Side-chain substitutions in a minibinder against a CdiI immunity protein

A binder at this site must cover a surface where carboxylates lie among tyrosine rings, a histidine, an arginine and a few aliphatic side chains. Charged and polar groups are costly to take out of water, so the chemical problem is to make close contact without leaving them unpaired. The target is a CdiI immunity protein domain-containing protein from Actinomycetes, and the binder is a helical minibinder of 71 residues.

Target sequence: MANIDSDGQLVYLARAYFHQDYDLEAPTPIDVVHTFRDDEPPADVELLKEELRSVVASHPSEDELALLWLKEADAAYDPRDDGLTMTEWFRQMLGALSQATG

Starting binder sequence: SPPTEREKREIREDVERLRRYGEVRDVRRLLEKYARDADKLRFFRRTLYKILAGKEEFIEELERVWREYRR

Predicted structure:
Amino acid sequence: MANIDSDGQLVYLARAYFHQDYDLEAPTPIDVVHTFRDDEPPADVELLKEELRSVVASHPSEDELALLWLKEADAAYDPRDDGLTMTEWFRQMLGALSQATG
Amino acid sequence: SPPTEREKREIREDVERLRRYGEVRDVRRLLEKYARDADKLRFFRRTLYKILAGKEEFIEELERVWREYRR
């Protein structure tokens, strides 16, 4: 599994956006990701996309992704509470970041 | 409403001063400065995580004090 960069954009997204009150950032978890896309510099959005691609390309297990997202990155949102696998969540984030803004 | 560019600059300057000269207890003072404007408070949080990446004691203090304002 790719090593998490504690100064990278994935940790920043998880800690700064997916904090305990993330539901105040946007109506849904994927809309929190849209907010990051819309509010952060395009270069940082591209860095996050590359981090996510690297993680997905390593073919991590569900347990590895849960540790990465919930423990190492310290996100307060657990996608499994919404019926998603961790892999589905990581791919949804990459997809949302890849959508053009309006 | 989102902070203006002038307001964003003020917040970035506050966090940069915290990085260069501040102590961990100053995190509370800055949170209190912005506590009554939810948009500024959220921008402050993002800015702190961005500028103070790697200074875990400041991040831990932010999270501790943030829980007091959560509601």
């Amino acid at each position: 599994m790719a090593n998490i960069d504690s100064d990278g954009q994935l940790v920043y997204l998880a800690r700064a956006y997916f904090h305990q009150d993330y539901d105040l950032e946007a109506p849904t978890p994927i809309d929190v990701v849209h907010t990051f896309r819309d509010d952060e510099p395009p270069a940082d959005v591209e860095l996050l996309k590359e981090e996510l691609r690297s993680v997905v390309a390593s073919h991590p297990s569900e347990d590895e992704l849960a540790l990465l997202w919930l423990k190492e990155a310290d996100a307060a949102y657990d996608p499994r509470d919404d019926g998603l696998t961790m892999t589905e969540w990581f791919r949804q984030m990459l997809g949302a970041l890849s959508q053009a803004t309006g | 409403s989102p902070p203006t560019e002038r307001e964003k600059r003020e917040i970035r300057e506050d966090v940069e001063r915290l990085r260069r000269y501040g102590e961990v207890r100053d995190v509370r003072r800055l949170l209190e400065k912005y506590a009554r404007d939810a948009d500024k408070l959220r921008f402050f949080r993002r800015t702190l995580y961005k500028i103070l990446a790697g200074k875990e004691e400041f991040i831990e203090e932010l999270e501790r004090v943030w829980r007091e304002y959560r509601r």

All structures and effects on binding are computed, not measured, and rest on how a predictive model judges the interface.

In the starting model, binder helix 3 presents Arg42, Arg45, Arg46, Tyr49 and Lys50 to the target, and helix 4 presents Glu56, Trp66, Arg67 and Arg70. Every substitution is in the binder. Each design is built on and compared with the baseline, the best sequence up to that point.

With W66S and R67L in place on helix 4, predicted binding stays about level. Trp66 lies against target His19 and hydrogen-bonds to target Asp21, whereas the small serine only grazes target Gln20. Leu67 rests on Gln20 as the arginine does. Binder Arg45 also loses its hydrogen bonds to the target backbone, so the contacts do not explain the even result. The starting sequence remains the baseline.

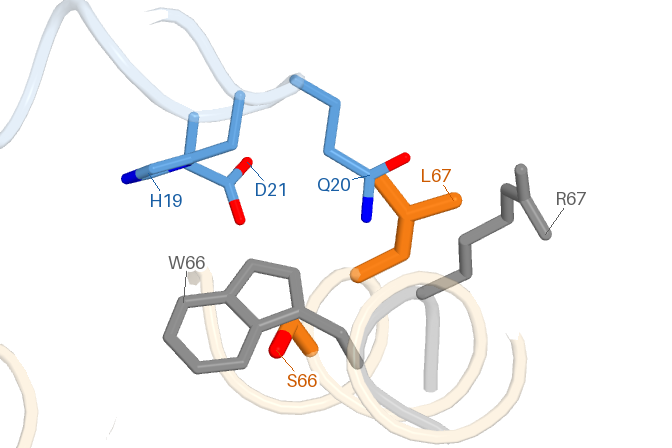
W66S and R67L beside target His19, Gln20 and Asp21, with old side chains in gray, new ones in orange and target residues in blue. Each close-up shows one of several predicted models, with close polar atoms joined by dashes; a bond that most other predictions lack is treated as absent in the text.

After R12E and E60R, the binder is expected to show roughly the baseline's affinity. These charge reversals, on helices 1 and 4, replace residues that make no lasting contact with the target. The placement of the variant is uncertain, so no new contacts can be assigned, and neither substitution is kept.

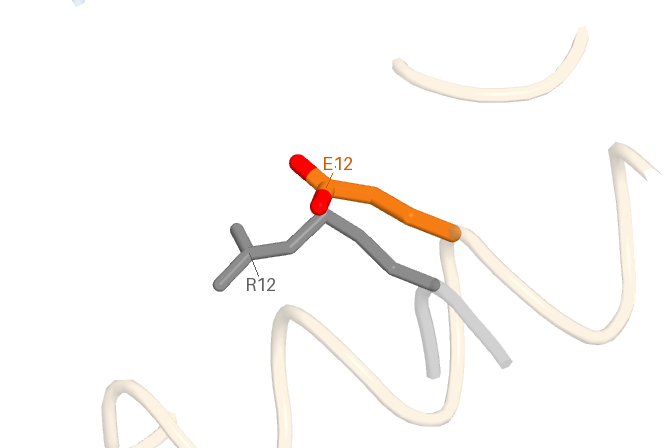
R12E, with no target residue near enough to be drawn.

For the design carrying R42N and E56Q, the computed result is a loss of binding. In the baseline, Arg42 leans on target Glu25 and Glu56 forms a salt bridge with target Arg15. Neutral amides would shorten the reach of the first and remove the charge of the second, but the variant has no reliable modelled position and either change could be responsible. Both are discarded.

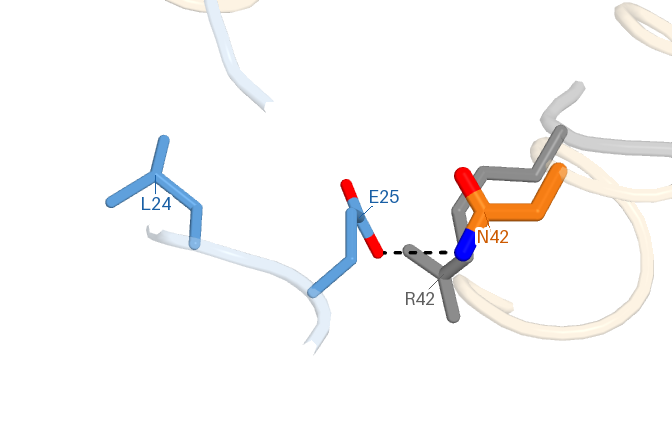
R42N near target Leu24 and Glu25.

With R42F alone, the binder is predicted to bind more strongly than the baseline. Where arginine touches only target Glu25, phenylalanine reaches from helix 3 to target His19, Leu24 and Glu25. This patch appears to reward a broad nonpolar face more than a positive charge, despite its acid. The gain comes even though binder Arg46 loses contact with target Tyr12, and Phe42 enters the baseline.

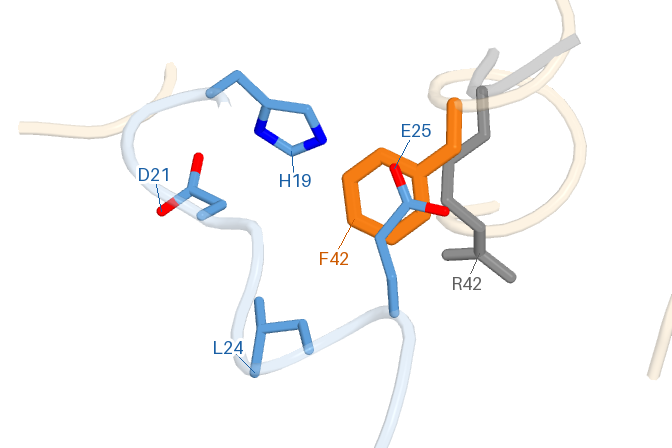
R42F among target His19, Asp21, Leu24 and Glu25.

The modelled outcome of R46K and K50H, both on helix 3, is weaker engagement. Lys46 still lies along target Tyr17 but pairs with target Glu25 in place of Asp39. Lys50 rests on target Tyr12 and forms salt bridges with target Glu40 and Asp44, while the shorter, mostly neutral histidine merely brushes Tyr12 and Asp44. Lost charge pairing is a plausible cause, although the substitutions cannot be separated. The baseline stands.

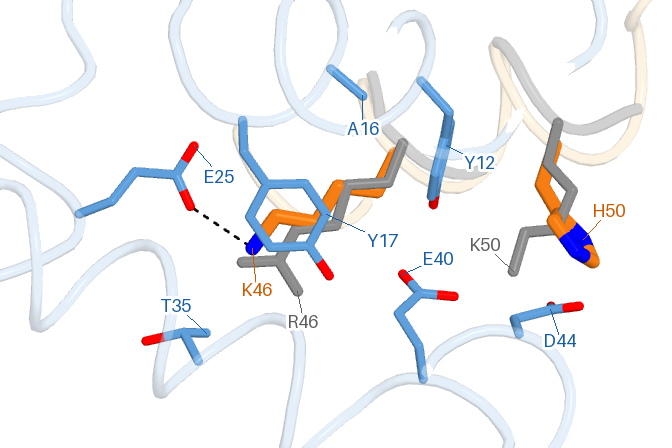
R46K and K50H with target residues including Tyr12, Tyr17, Glu25, Glu40 and Asp44.

With R46Y, G54N and R70F in place, predicted binding falls sharply, and the complex cannot be modelled with confidence. Aromatic rings cannot reproduce the salt bridges from Arg46 to target Asp39 and from Arg70 to target Asp21. Gly54 has no persistent target contact, but replacing it may strain its loop. None of the substitutions is retained.

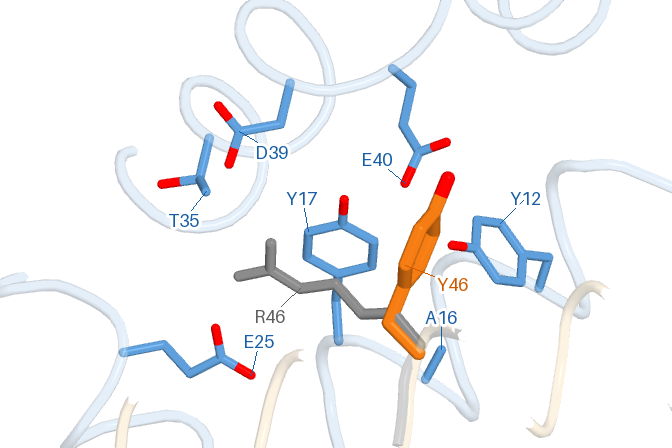
R46Y, laid onto the earlier design's pose, near target Tyr12, Tyr17, Glu25 and Asp39.

After A38R, A53V and W66Y, the binder shows a computed gain in affinity. Neither alanine engages the target steadily, whereas Arg38 on helix 3 reaches target Leu24 and Val53 in the loop meets target Asp7. Tyr66 preserves the tryptophan's hydrogen bond to target Asp21 and settles against that residue in place of His19 and Gln20. Binder Phe42 also gains contact with Asp21, while binder Arg45 loses its hydrogen bond to target Ala16. The wider footprint may explain the gain, and the three substitutions are carried forward together.

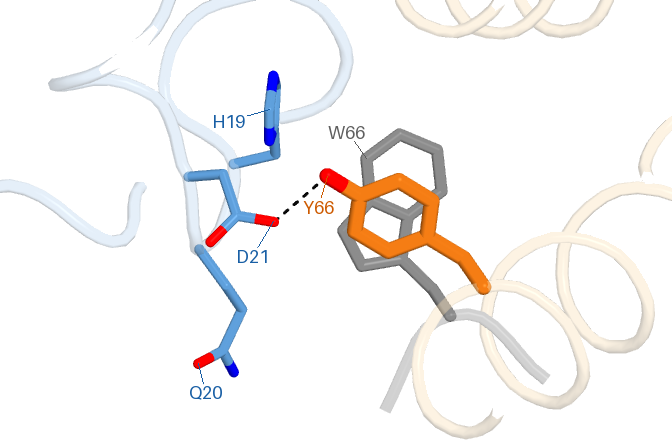
W66Y beside target His19, Gln20 and Asp21.

For the R38F and R45K design, the predicted result is a large loss of binding. Phe38 does not keep the arginine's contact with target Leu24. Lys45 stays against target His19 but lacks the hydrogen bond to the backbone of target Arg15, which suggests that guanidinium geometry matters beyond charge, though position 38 may share the blame. An added salt bridge from binder Lys50 to target Asp44 does not compensate, and the design is set aside.

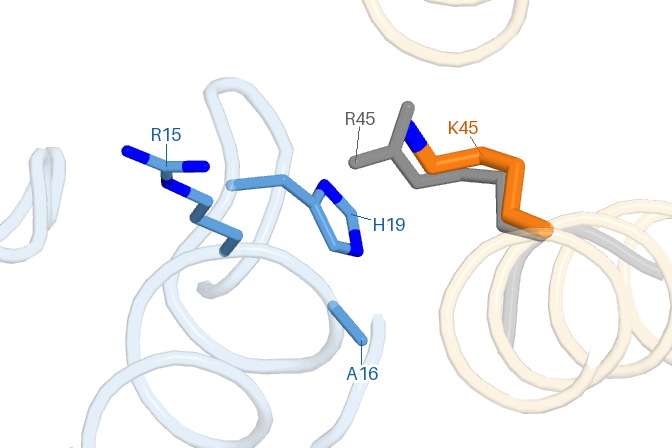
R45K beside target Arg15, Ala16 and His19.

Carrying R38P and F42R, the binder is expected to bind far more weakly than the baseline, and its position on the target is unresolved. The design removes the ring that covers target His19, Asp21, Leu24 and Glu25. It also puts proline, which lacks a backbone amide hydrogen, into helix 3. Both changes could be harmful, and neither is adopted.

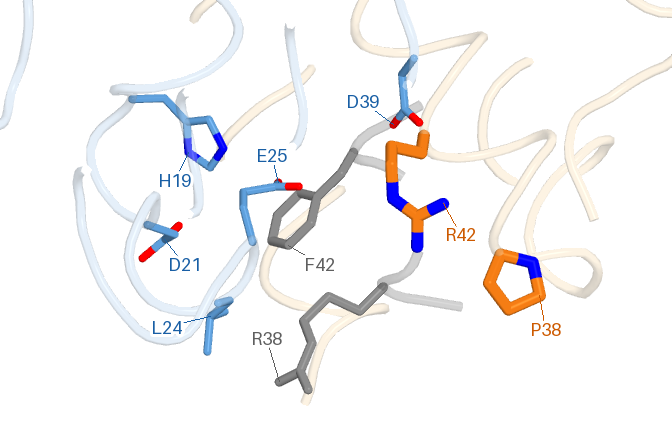
F42R and R38P with target His19, Asp21, Leu24, Glu25 and Asp39.

The computed outcome of R38Y, K50Y and V53I is a steep loss of engagement. Tyr38 and Ile53 maintain the contacts with target Leu24 and Asp7, respectively. Tyr50 remains on target Tyr12 but exchanges the salt bridge to target Glu40 for a hydrogen bond to Asp44. The missing cation beside these acids is the most visible explanation, although it is not tested alone. The baseline is unchanged.

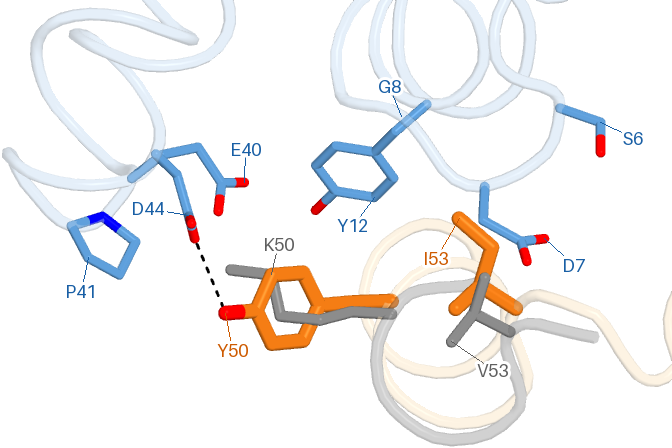
K50Y and V53I with target residues including Asp7, Tyr12, Glu40 and Asp44.

With F42M as the only substitution, modelled binding falls steeply. Methionine retains contact with target Glu25 but gives up His19, Asp21 and Leu24. Hydrophobicity alone therefore seems insufficient: a flat, rigid ring spans this patch in a way that the flexible chains of methionine and arginine do not. Phe42 stays.

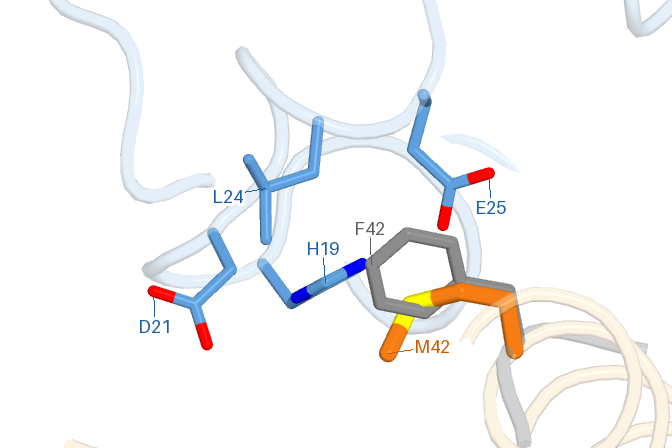
F42M among target His19, Asp21, Leu24 and Glu25.

After Y49W on helix 3, the binder shows a large predicted loss in affinity. Tyrosine fits against target Tyr12, Arg15 and Ala16, while tryptophan loses Tyr12. Farther along the helix, binder Arg38 parts from target Leu24 and binder Phe42 from target Asp21. The bulkier indole probably shifts how the helix sits, at a cost that new polar contacts from binder Arg45 and Lys50 do not repay. Tyr49 is retained.

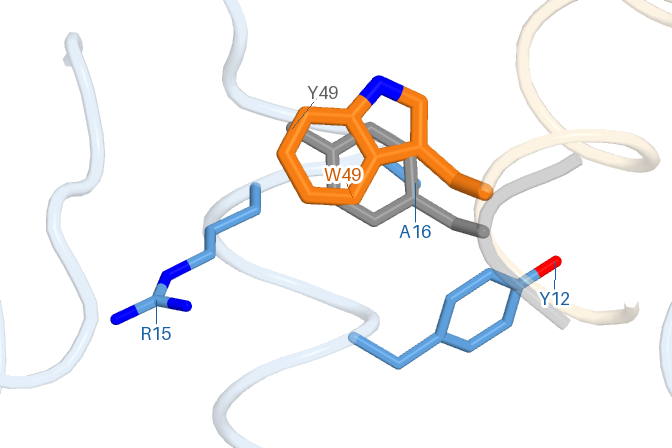
Y49W against target Tyr12, Arg15 and Ala16.

For the design with R38M and K40L, both on helix 3, the computed result is a gain in binding. Met38 only skims target Asp21 and Leu24, where arginine rests against Leu24, and position 40 has no regular target contact in either form. The contacts do not account for the gain, which might arise within the binder itself. Both substitutions join the baseline.

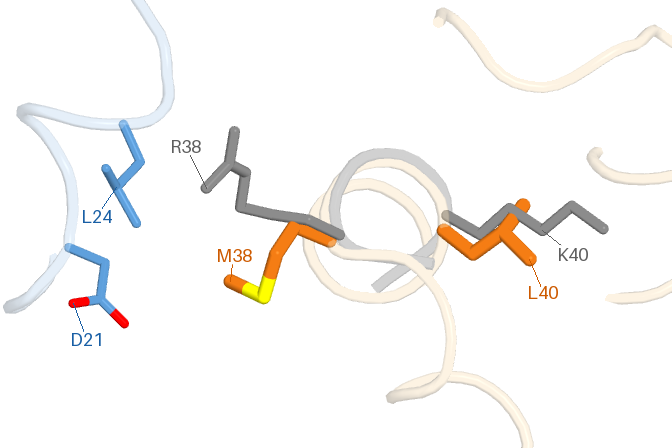
R38M and K40L with target Asp21 and Leu24.

Bearing M38R, G54N and R67E, the binder is predicted to bind much more weakly than the baseline. Arg38 regains target Leu24, Asn54 grazes target Asp7 as glycine does, and Glu67 adds a hydrogen bond to target Gln20, while binder Tyr66 loses its contact with Gln20. These small shifts hardly explain so large a loss. A strained loop or an extra carboxylate near an acidic target could contribute. The design is not kept.

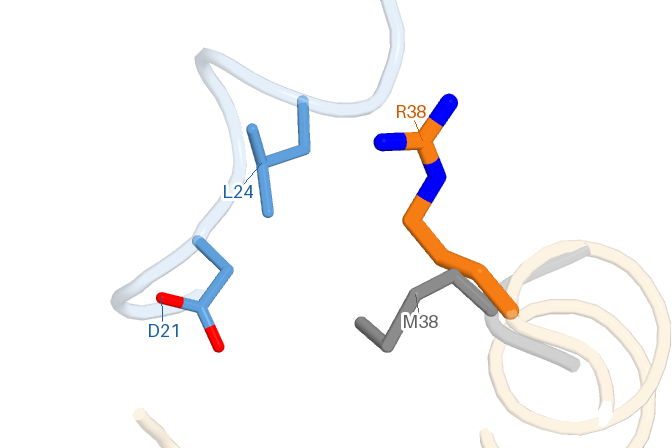
M38R near target Asp21 and Leu24.

The modelled outcome of Y49W and R70E is a severe loss of engagement, with no dependable arrangement of the complex. Tryptophan at position 49 is already unfavorable alone, and Glu70 puts a like charge where arginine pairs with target Asp21. Repulsion is plausible, but its share of the loss is unknown. The baseline holds.

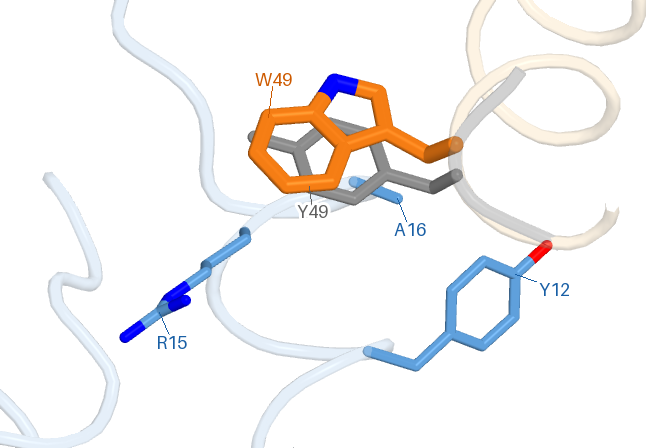
Y49W with target Tyr12, Arg15 and Ala16.

With R45K and R46A in place, predicted binding drops greatly and the binder's placement becomes uncertain. In the baseline, Arg45 hydrogen-bonds to the backbone of target Arg15, and Arg46 lies on target Tyr17 while pairing with target Glu25 and Asp39. Removing both guanidinium groups probably dismantles the polar center of the interface. Both arginines remain.

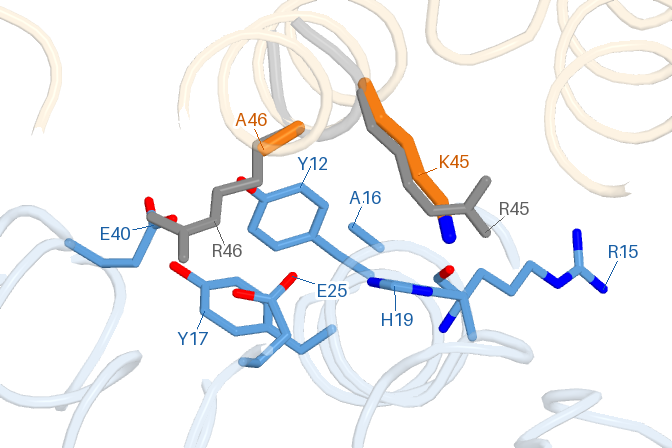
R46A and R45K, laid onto the earlier design's pose, near target Arg15, Ala16, Tyr17, His19 and Glu25.

After L48I on helix 3 and L62F on helix 4, the binder is expected to gain affinity. Neither position contacts the target steadily before or after, and the only new contact is binder Arg45 settling against target Ala16. Altered packing within the binder may present its helices more favorably, although the contacts do not establish this. Both substitutions are kept.

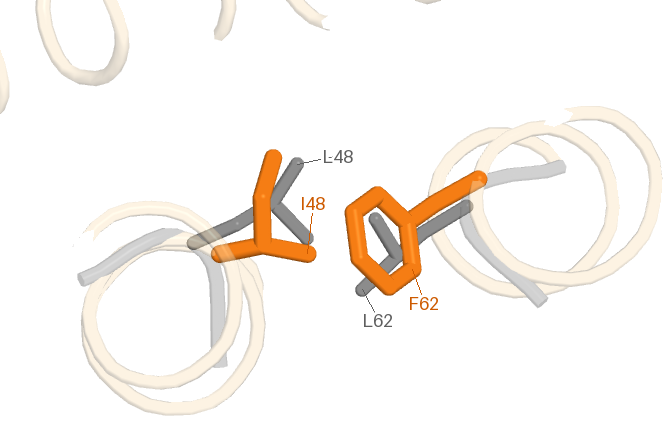
L48I and L62F, with no target residue near enough to be drawn.

This last design is the best overall, with predicted binding far better than at the start. Relative to the starting sequence it carries A38M, K40L, R42F, L48I, A53V, L62F and W66Y, and its interface is modelled with confidence.

Final binder sequence: SPPTEREKREIREDVERLRRYGEVRDVRRLLEKYARDMDLLFFFRRTIYKILVGKEEFIEEFERVYREYRR

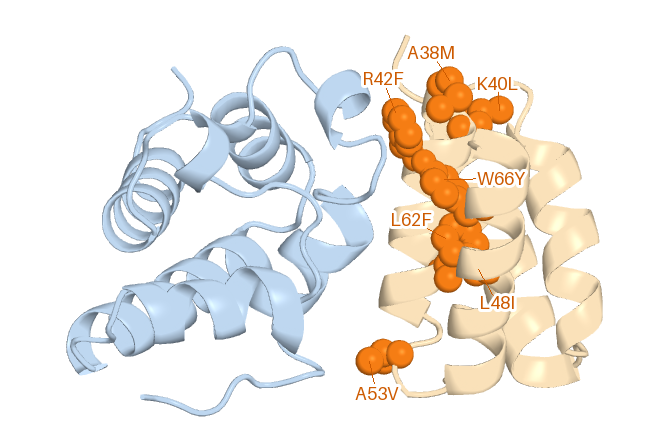
The whole final complex, with the target in pale blue, the binder in pale orange and side chains that differ from the start as orange spheres.

Against this target, the predictions favor a binder whose helix 3 combines fitted aromatic rings with long cationic side chains. The firmest evidence, from single substitutions, supports phenylalanine at position 42 over target His19, Asp21, Leu24 and Glu25, and tyrosine at 49 against target Tyr12, Arg15 and Ala16. Combined substitutions point to arginine at 45 for the backbone of target Arg15, arginine at 46 for target Tyr17, Glu25 and Asp39, and lysine at 50 for target Tyr12, Glu40 and Asp44. Around this center, binder Tyr66 and Arg70 offer target Asp21 a hydrogen bond and a salt bridge, and binder Val53 rests on target Asp7. Nonpolar substitutions away from the interface also accompany predicted gains. The predictions disfavor a flexible chain at 42 and a larger ring at 49, and, less directly, lysine in place of the arginines at 45 and 46 or loss of positive charge at 46, 50 and 70.